The starting design is a 120-residue nanobody (VHH) directed at an IS110 family transposase from Bacillota, or possibly one domain of it.

Target sequence: MVKRGSSQLRYTLINCCLPLIRFDMTFAAYYAKKRGEGKPHRVAITHVAKKLIRVIYALEKQDIDFNAQKFR

Starting design: QVQLQESGGGLVQAGGSLRLSCAASGSTSSIFSNGWYRQAPGKEREQVAGIDDDGYTAYADSVKGRFTISRDNDTVYLQMNSLKPEDTAVYYCAAYGVSRRSGSLLVIYWGQGTQVTVSS

Structure prediction before any mutation:
């Protein structure tokens, strides 16, 4: 079971960013901006993932305990 | 669930302006990005503007300088200036969110669409 706030959650958020930067204009533009600043790919992806952390945290605070197996 | 309702579409002369609105209701705290898409007859749906939680915006090259996306709480706007006949399309608002019920965590919510017609 994946626990909230673990390294597994952070890893999952980073892996969700790849589809977003391909298909969502805002995330693609933000990623490109970070690469244009000289950031390597993994660092640019981390910056994109930070945009999701607040939303994930808010969802977990409002919904059922995220430690339950209902979320993947 | 999130429900999106567009308004503000219509018929306008080339060079004119329209402002589209998209009101969100339901579990809106799970939304982390909003966008406007359009689909002209015989073409694929394309994103024209986006805005994230931090207010960072992005635009398609075809609308840069003419369209402005903004957000006020649960309502997203698209100000469309200097409209051209090629902007004629059904415009859809969209919201990207996270869901406990999704296998991939990511979901996209769509509105019903609003017609924008630009005539010369």
């Amino acid at each position: 079971m994946v626990k909230r706030g673990s390294s597994q959650l952070r890893y999952t958020l980073i892996n969700c960013c790849l589809p977003l930067i391909r298909f969502d204009m805002t995330f693609a533009a933000y990623y490109a901006k970070k690469r244009g600043e000289g950031k390597p790919h993994r660092v640019a992806i981390t910056h994109v993932a930070k945009k999701l952390i607040r939303v994930i945290y808010a969802l977990e605070k409002q919904d059922i305990d995220f430690n339950a197996q209902k979320f993947r | 669930q999130v429900q999106l309702q567009e308004s503000g579409g219509g018929l306008v002369q080339a060079g004119g302006s329209l402002r589209l609105s998209c009101a969100a209701s339901g579990s809106t705290s799970s939304i982390f990005s909003n966008g406007w898409y359009r689909q002209a007859p015989g073409k694929e749906r394309e994103q024209v503007a986006g805005i994230d939680d931090d207010g960072y915006t992005a635009y398609a090259d075809s609308v840069k300088g003419r369209f402005t996306i903004s957000r006020d709480n649960d309502t997203v706007y698209l100000q469309m200036n200097s409209l051209k006949p090629e902007d004629t399309a059904v415009y859809y608002c969209a919201a990207y969110g996270v869901s406990r019920r999704s296998g991939s965590l990511l979901v996209i919510y769509w509105g019903q669409g609003t017609q924008v017609t630009v005539s010369s």

Residues are numbered sequentially along each chain, not by an antibody scheme. Every structure and outcome here comes from computation, and none has been measured.

The binder lies against a mostly helical surface. In CDR1, Phe32 sits among the target's Leu20, Phe27, Leu52 and Val55. In CDR2, Asp52 and Asp54 form salt bridges with target Lys51, and Asp53 with target Arg54. CDR3 covers nonpolar target residues including Cys16, Leu20, Ile56 and Leu59, while framework Gln47 meets target Met25. Each variant is made from, and compared with, the best design so far, called the incumbent.

Problem. How does Gly50Gln+Arg101Tyr, in CDR2 and CDR3, compare with the starting design?

Solution. It ranks far lower, with no reliable docked structure. Gly50 only grazes target Met25 and Thr26, and Arg101 has no lasting contact. Glutamine may need room that glycine's position lacks, though the two substitutions cannot be separated.

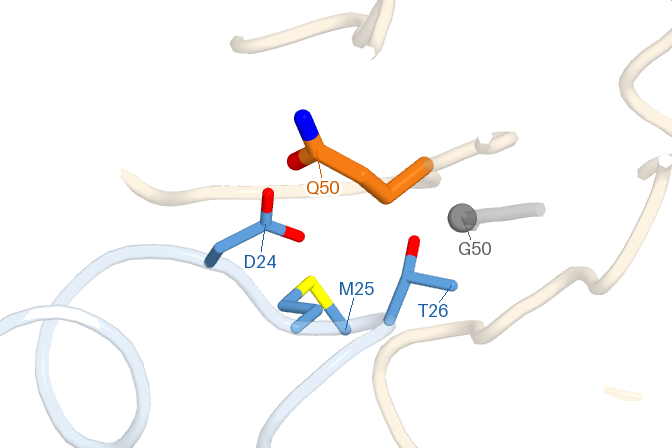
Gly50Gln near target Asp24, Met25 and Thr26, with the old side chain gray, the new one orange and target residues blue. Dashes in these pictures mark polar contacts in a single prediction; the text counts only contacts that most of the models share.

Problem. What follows from Val98Asn+Arg100Asp, both in CDR3?

Solution. The variant is predicted to bind worse and cannot be placed with confidence. In the incumbent, Val98 rests on target Val55, Ile56 and Leu59, and Arg100 also lies against that leucine. Short polar side chains are probably a poor match for this greasy patch.

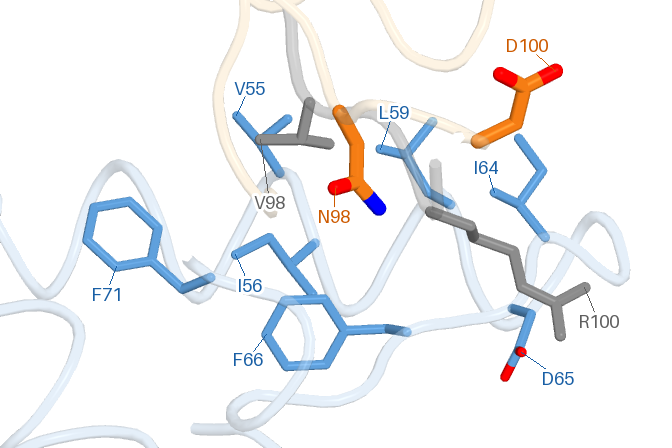
Val98Asn+Arg100Asp near target Val55, Ile56 and Leu59.

Problem. Ser33Thr+Tyr56Asp+Tyr96Trp alters each CDR. How does it fare?

Solution. It ranks higher and becomes the incumbent. Ser33 only brushed the target, whereas Thr33 packs against target Asp24 and Phe27 and hydrogen-bonds to Thr26. Position 56 trades aromatic contact with target Ala29, Tyr30 and Lys33 for a salt bridge to Lys51. The larger ring of Trp96 keeps target Leu20 and Asp24 and adds Phe23. Any of these could contribute, and all three substitutions are carried forward.

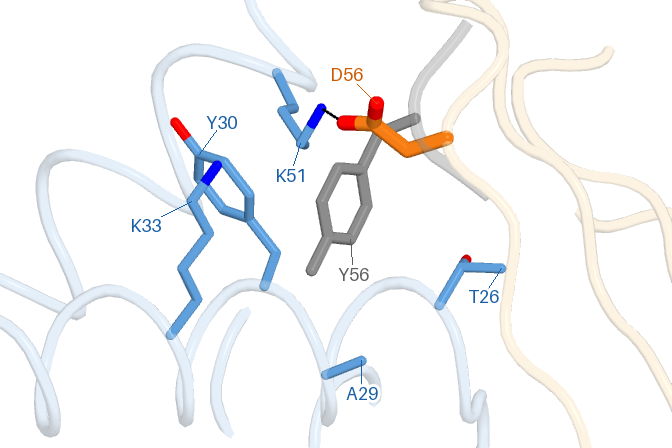
Tyr56Asp with target Ala29, Tyr30, Lys33 and Lys51.

Problem. What is the effect of Ser30Phe+Trp96Leu+Leu106Gly, in CDR1 and CDR3?

Solution. The ranking is about level, so the incumbent stays. Ser30 skimmed target Val55, while Phe30 reaches target Ala58, Leu59 and Gln62. However, Leu96 gives up target Phe23, and Gly106 lacks the side chain that met target Cys16. Gains and losses may cancel.

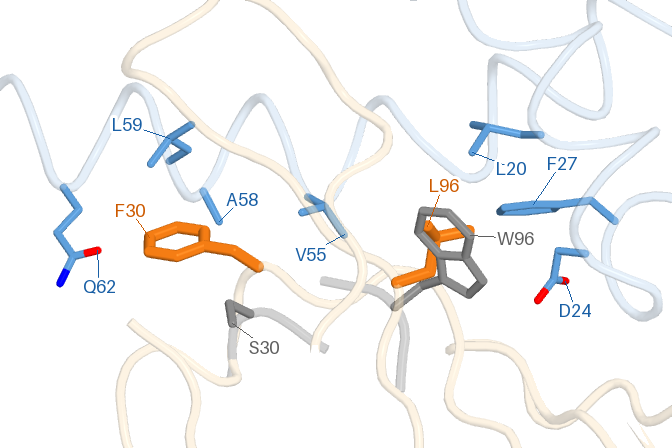
Trp96Leu and Ser30Phe with target Leu20, Asp24, Ala58, Leu59 and Gln62.

Problem. Where does Asp54Glu+Asp56Leu+Val98Ser, in CDR2 and CDR3, rank?

Solution. It ranks lower, and the binder shifts. Glu54 keeps the salt bridge to target Lys51, but uncharged Leu56 cannot, and settles on target Ala29 and Tyr30. Ser98 loses valine's contact with target Val55 and only grazes Ile56 and Leu59. As with asparagine, a polar residue at 98 seems ill suited to its nonpolar surroundings.

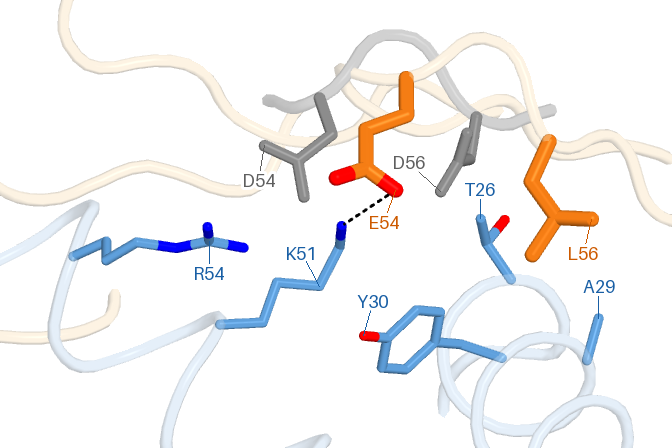
Asp56Leu and Asp54Glu with target Ala29, Tyr30, Lys51 and Arg54.

Problem. What does Trp96Leu+Leu106Pro do in CDR3?

Solution. It is predicted to destabilize the complex. Leu96 retains target Phe23 but loses Leu20 and Asp24, and position 106 moves from target Cys16 to Leu20. Leu96 also appeared in a level variant, so proline's backbone constraint may be responsible, or the absence of Phe30 to compensate.

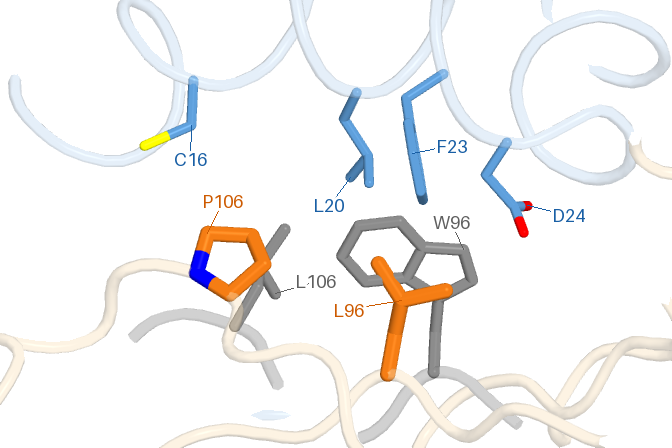
Trp96Leu+Leu106Pro with target Cys16, Leu20, Phe23 and Asp24.

Problem. How does Phe32Trp+Trp96Gln, in CDR1 and CDR3, compare?

Solution. Predicted binding is far worse, and no dependable pose emerges. Both original rings touch target Leu20, with Phe32 also meeting target Phe27, Leu52 and Val55. Tryptophan could overfill that hollow, while glutamine removes the broad ring that covered target Phe23. Either might explain the result.

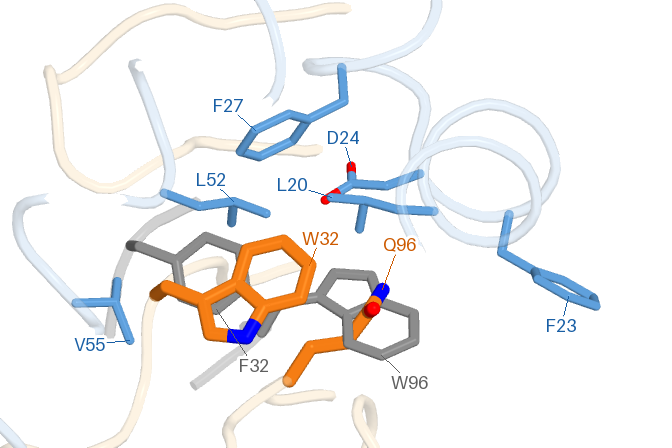
Phe32Trp+Trp96Gln near target Leu20, Phe23, Phe27, Leu52 and Val55.

Problem. What happens with Asp52Glu+Asp54Ser in CDR2, together with Ile108Glu in CDR3?

Solution. The variant ranks lower. Glu52 still pairs with target Lys51 and gains a hydrogen bond to Thr26, but Ser54 loses its hold on the lysine. The binder moves, breaking the salt bridges from Asp56 to target Lys51 and from Asp53 to target Arg54. Position 108 makes no stable contact either way, so disruption of the acidic cluster is the likelier cause.

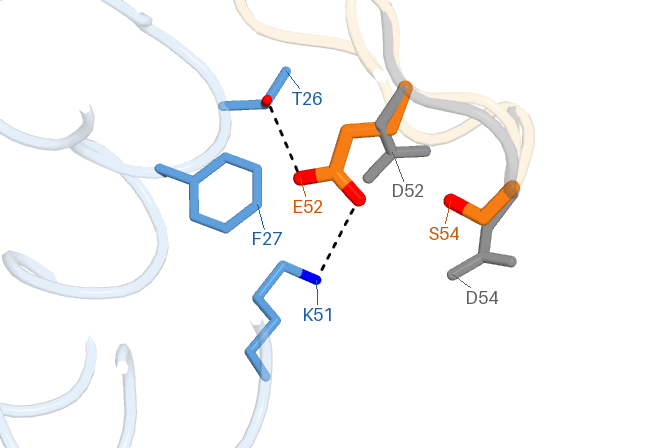
Asp52Glu and Asp54Ser with target Thr26, Phe27 and Lys51, the old binder superposed on the new pose.

Problem. How does Thr33Val+Ala58Val, in CDR1 and CDR2, fare?

Solution. It ranks far lower, leaving the binder's placement uncertain. Valine resembles Thr33 in shape but lacks the hydroxyl that bonds to target Thr26 and sits near Asp24. It is also bulkier than the binder's Ala58, which fits against target Met25 and Thr26. Lost polarity and crowding are both plausible.

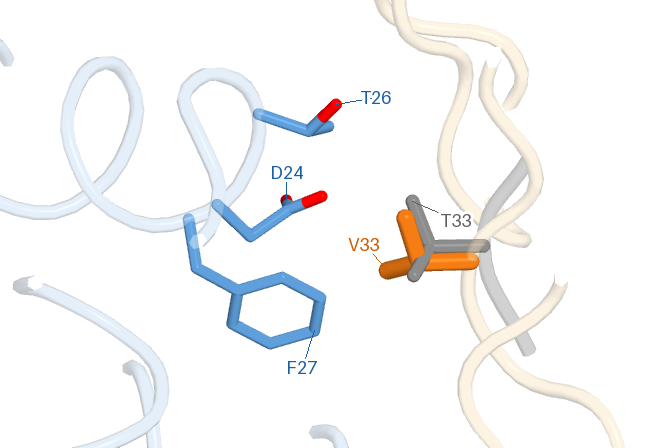
Thr33Val near target Asp24, Thr26 and Phe27.

Problem. What is predicted for Asp56Tyr+Ala58Val in CDR2 with Leu105Val in CDR3?

Solution. The variant is predicted to bind worse. Tyr56 forfeits the salt bridge to target Lys51 and only brushes Thr26 and Ala29. The shorter Val105 no longer reaches target Thr12 and Cys16. Val58 keeps alanine's contacts with target Met25 and Thr26, showing that it can be accommodated and casting more suspicion on Thr33Val in the previous variant.

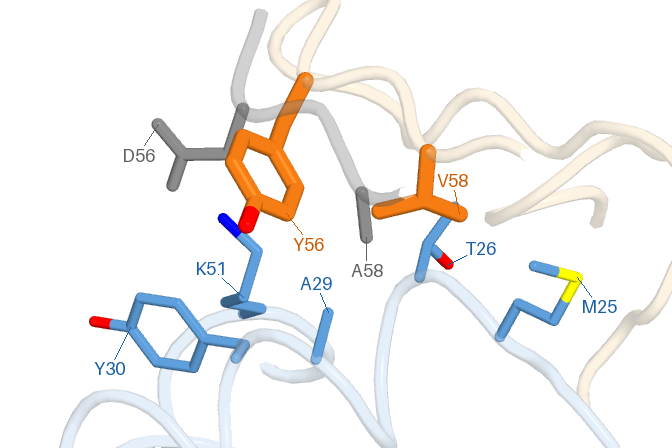
Ala58Val and Asp56Tyr with target Met25, Thr26, Ala29 and Lys51.

Problem. Where does Thr33Met+Leu105Tyr+Leu106Pro, in CDR1 and CDR3, stand?

Solution. It ranks much lower and yields no trustworthy complex. Methionine puts a long side chain without a hydroxyl where Thr33 meets target Asp24, Thr26 and Phe27. The leucines that cover target Thr12 and Cys16 are also replaced. The result fits a preference for a small polar residue at 33 without isolating it.

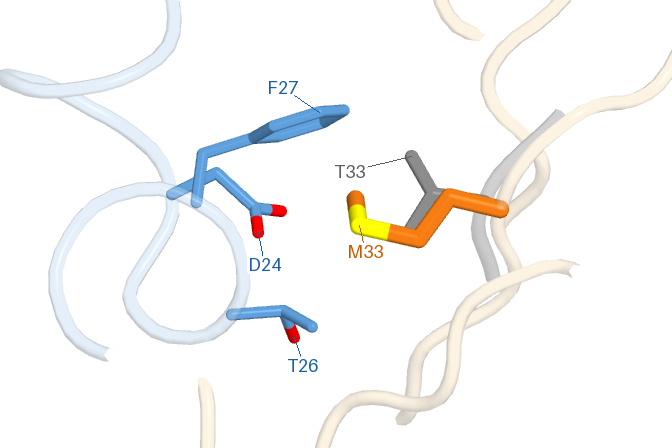
Thr33Met near target Asp24, Thr26 and Phe27.

Problem. Gly50Gln+Ile51His+Asp52Glu rewrites a stretch of CDR2. What results?

Solution. The complex is predicted to be greatly destabilized, with no convincing arrangement of the partners. In the incumbent, Gly50 and Ile51 run lightly along target Thr26, and Asp52 pairs with target Lys51. Both variants containing Gln50 fare this way, suggesting limited space, although it never appears alone.

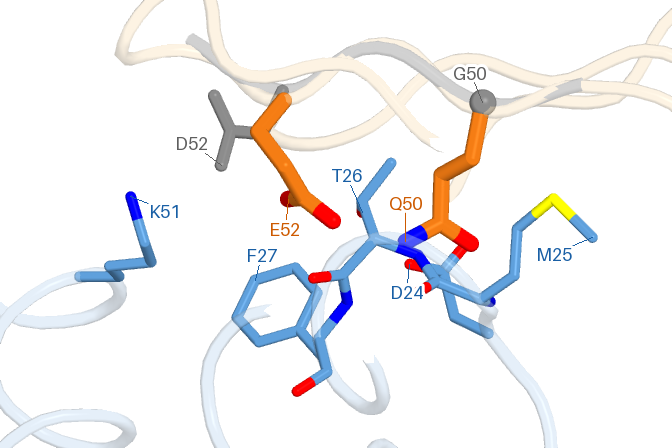
Asp52Glu and Gly50Gln with target Met25, Thr26 and Lys51, the variant superposed on the earlier design's pose.

Problem. What does Phe32Tyr do on its own in CDR1?

Solution. It ranks lower. The ring keeps target Phe27, Leu52 and Val55 but loses Leu20, and neighbouring Thr33 loses its hydrogen bond to target Thr26. This single substitution suggests that the nonpolar hollow takes poorly to extra bulk or a hydroxyl.

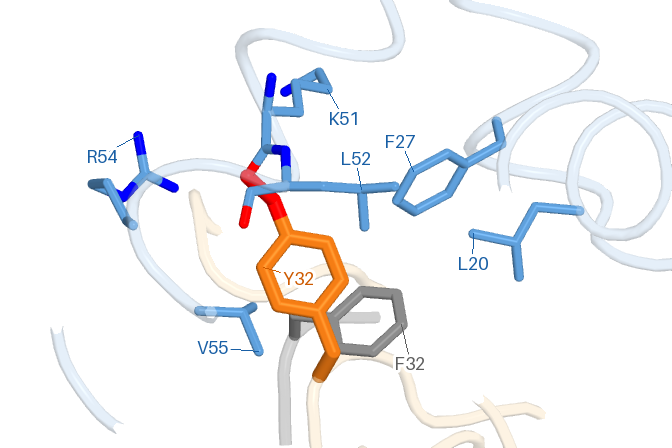
Phe32Tyr with target Leu20, Phe27, Leu52 and Val55.

Problem. How does Asp56Asn+Trp96Arg+Leu106Ile, in CDR2 and CDR3, compare?

Solution. Predicted binding is essentially unchanged, and the incumbent remains. Neutral Asn56 loses the salt bridge to target Lys51. Arg96 leaves target Leu20 but forms a salt bridge with Asp24 and a hydrogen bond to the Phe23 backbone. Ile106 keeps target Cys16 and adds Leu52. The new contacts may offset the lost ones.

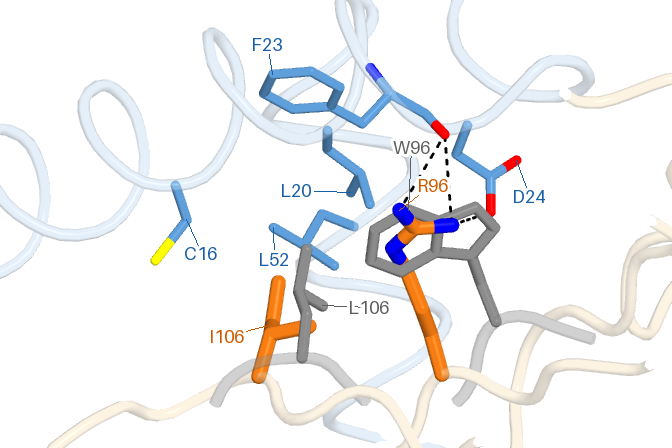
Trp96Arg and Leu106Ile with target Cys16, Phe23, Asp24 and Leu52.

Problem. What follows from Asp54Glu+Ala58Pro in CDR2 with Arg100Trp in CDR3?

Solution. The variant ranks lower. Glu54 reaches both target Lys51 and Arg54, but Asp56 and Asp53 lose their bridges to those residues. Pro58 adds contact with target Ala29. Trp100 lies on target Leu59 and Glu60, giving up arginine's contact with Phe66 and hydrogen bond to the Gln62 backbone. The lost polar interactions may outweigh the additions.

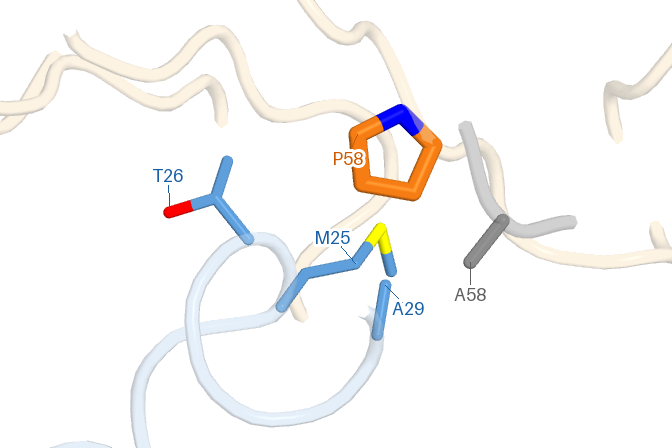
Ala58Pro with target Met25, Thr26 and Ala29.

Problem. What is the effect of Asp53Gln+Leu106Ile, in CDR2 and CDR3?

Solution. It ranks about the same and is not carried forward. Gln53 exchanges the salt bridge to target Arg54 for a hydrogen bond to the Lys51 backbone. Ile106 holds target Cys16 and also meets Leu20. That salt bridge therefore appears replaceable, at least in this combination.

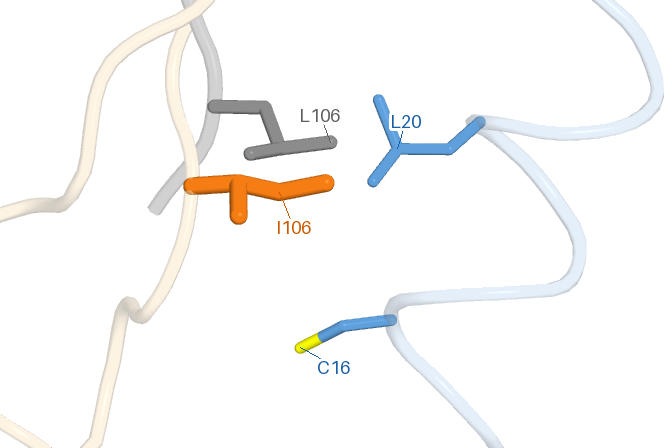
Leu106Ile with target Cys16 and Leu20.

Problem. How does Ser30Thr+Ser99Thr, in CDR1 and CDR3, fare?

Solution. It is predicted to bind better and becomes the incumbent. Ser30 only skimmed target Val55, whereas Thr30 packs against target Leu59. Thr99 grazes the same leucine, where serine had no lasting contact. The added methyl groups plausibly suit this nonpolar surface, though neither is tested alone.

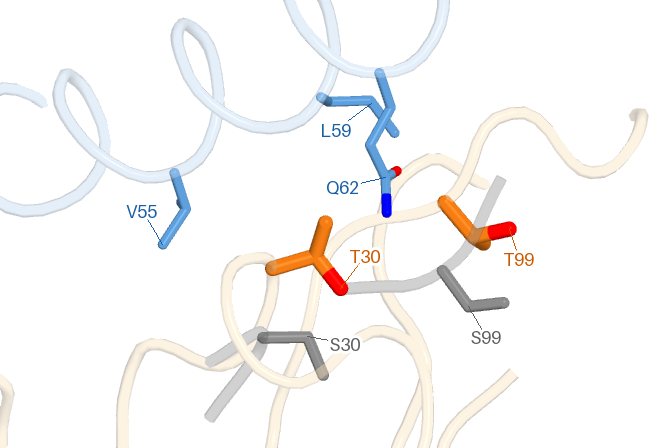
Ser30Thr+Ser99Thr with target Val55, Leu59 and Gln62.

Problem. What does Phe32Ala do on its own in CDR1?

Solution. It ranks higher and becomes the incumbent. Alanine only lightly touches target Leu20, Phe27, Leu52 and Val55, so the contacts at 32 do not explain the gain. Nearby, Thr30 gains target Ala58 and Thr33 hydrogen-bonds to target Asp24, although Val98 loses target Leu59. Removing the ring may let CDR1 seat better, which also fits the poorer results with tyrosine and tryptophan.

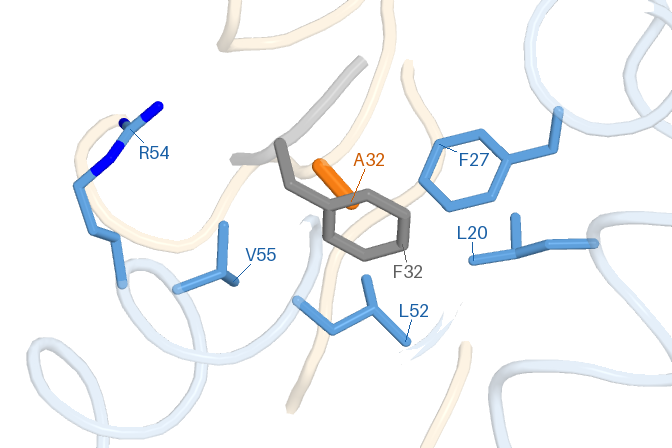
Phe32Ala with target Leu20, Phe27, Leu52 and Val55.

The best design overall carries Ser30Thr+Phe32Ala+Ser33Thr+Tyr56Asp+Tyr96Trp+Ser99Thr. It ranks far higher than the start, and its predicted interface is moderately confident.

Final design: QVQLQESGGGLVQAGGSLRLSCAASGSTSTIATNGWYRQAPGKEREQVAGIDDDGDTAYADSVKGRFTISRDNDTVYLQMNSLKPEDTAVYYCAAWGVTRRSGSLLVIYWGQGTQVTVSS

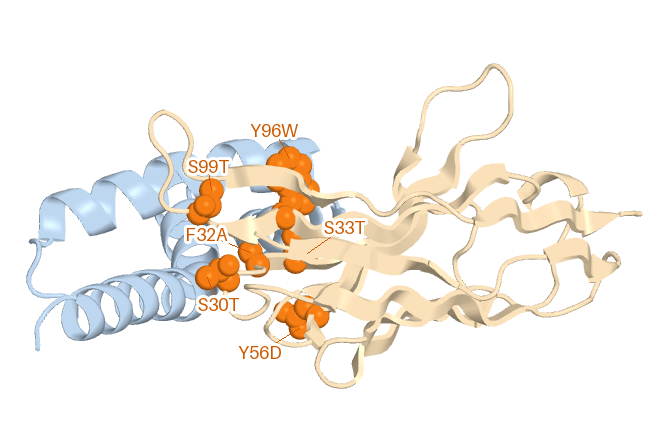
The final complex, with the target pale blue, the binder pale orange and side chains that differ from the start as orange spheres.

The predictions favor an acidic CDR2 facing the target's basic residues, with Asp52, Asp54 and Asp56 around target Lys51 and a more replaceable Asp53 at target Arg54. Beside target Met25 and Thr26, they favor keeping Gly50 and Ala58 small, while Gln47 and the backbone at 50 and 51 supply hydrogen bonds. CDR1 does best with compact side chains: threonine at 30 against target Leu59, alanine at 32, and threonine at 33 beside target Asp24 and Phe27.

In CDR3, the predictions favor a large residue at 96 over target Phe23 and Asp24, with tryptophan retained and arginine a possible alternative. The target's nonpolar surface suits valine at 98, leucine at 105, and leucine or isoleucine at 106. Threonine is retained at 99, and Arg100 suits the acidic edge formed by target Glu60 and Asp63, despite lying near target Arg4.

The clearest thing to avoid is a larger ring at 32. With less certainty, because they were tested only in combination, the predictions also disfavor glutamine at 50, nonpolar residues at 33, glutamate at 52 or 54, polar residues at 98, replacing Arg100, and proline at 106.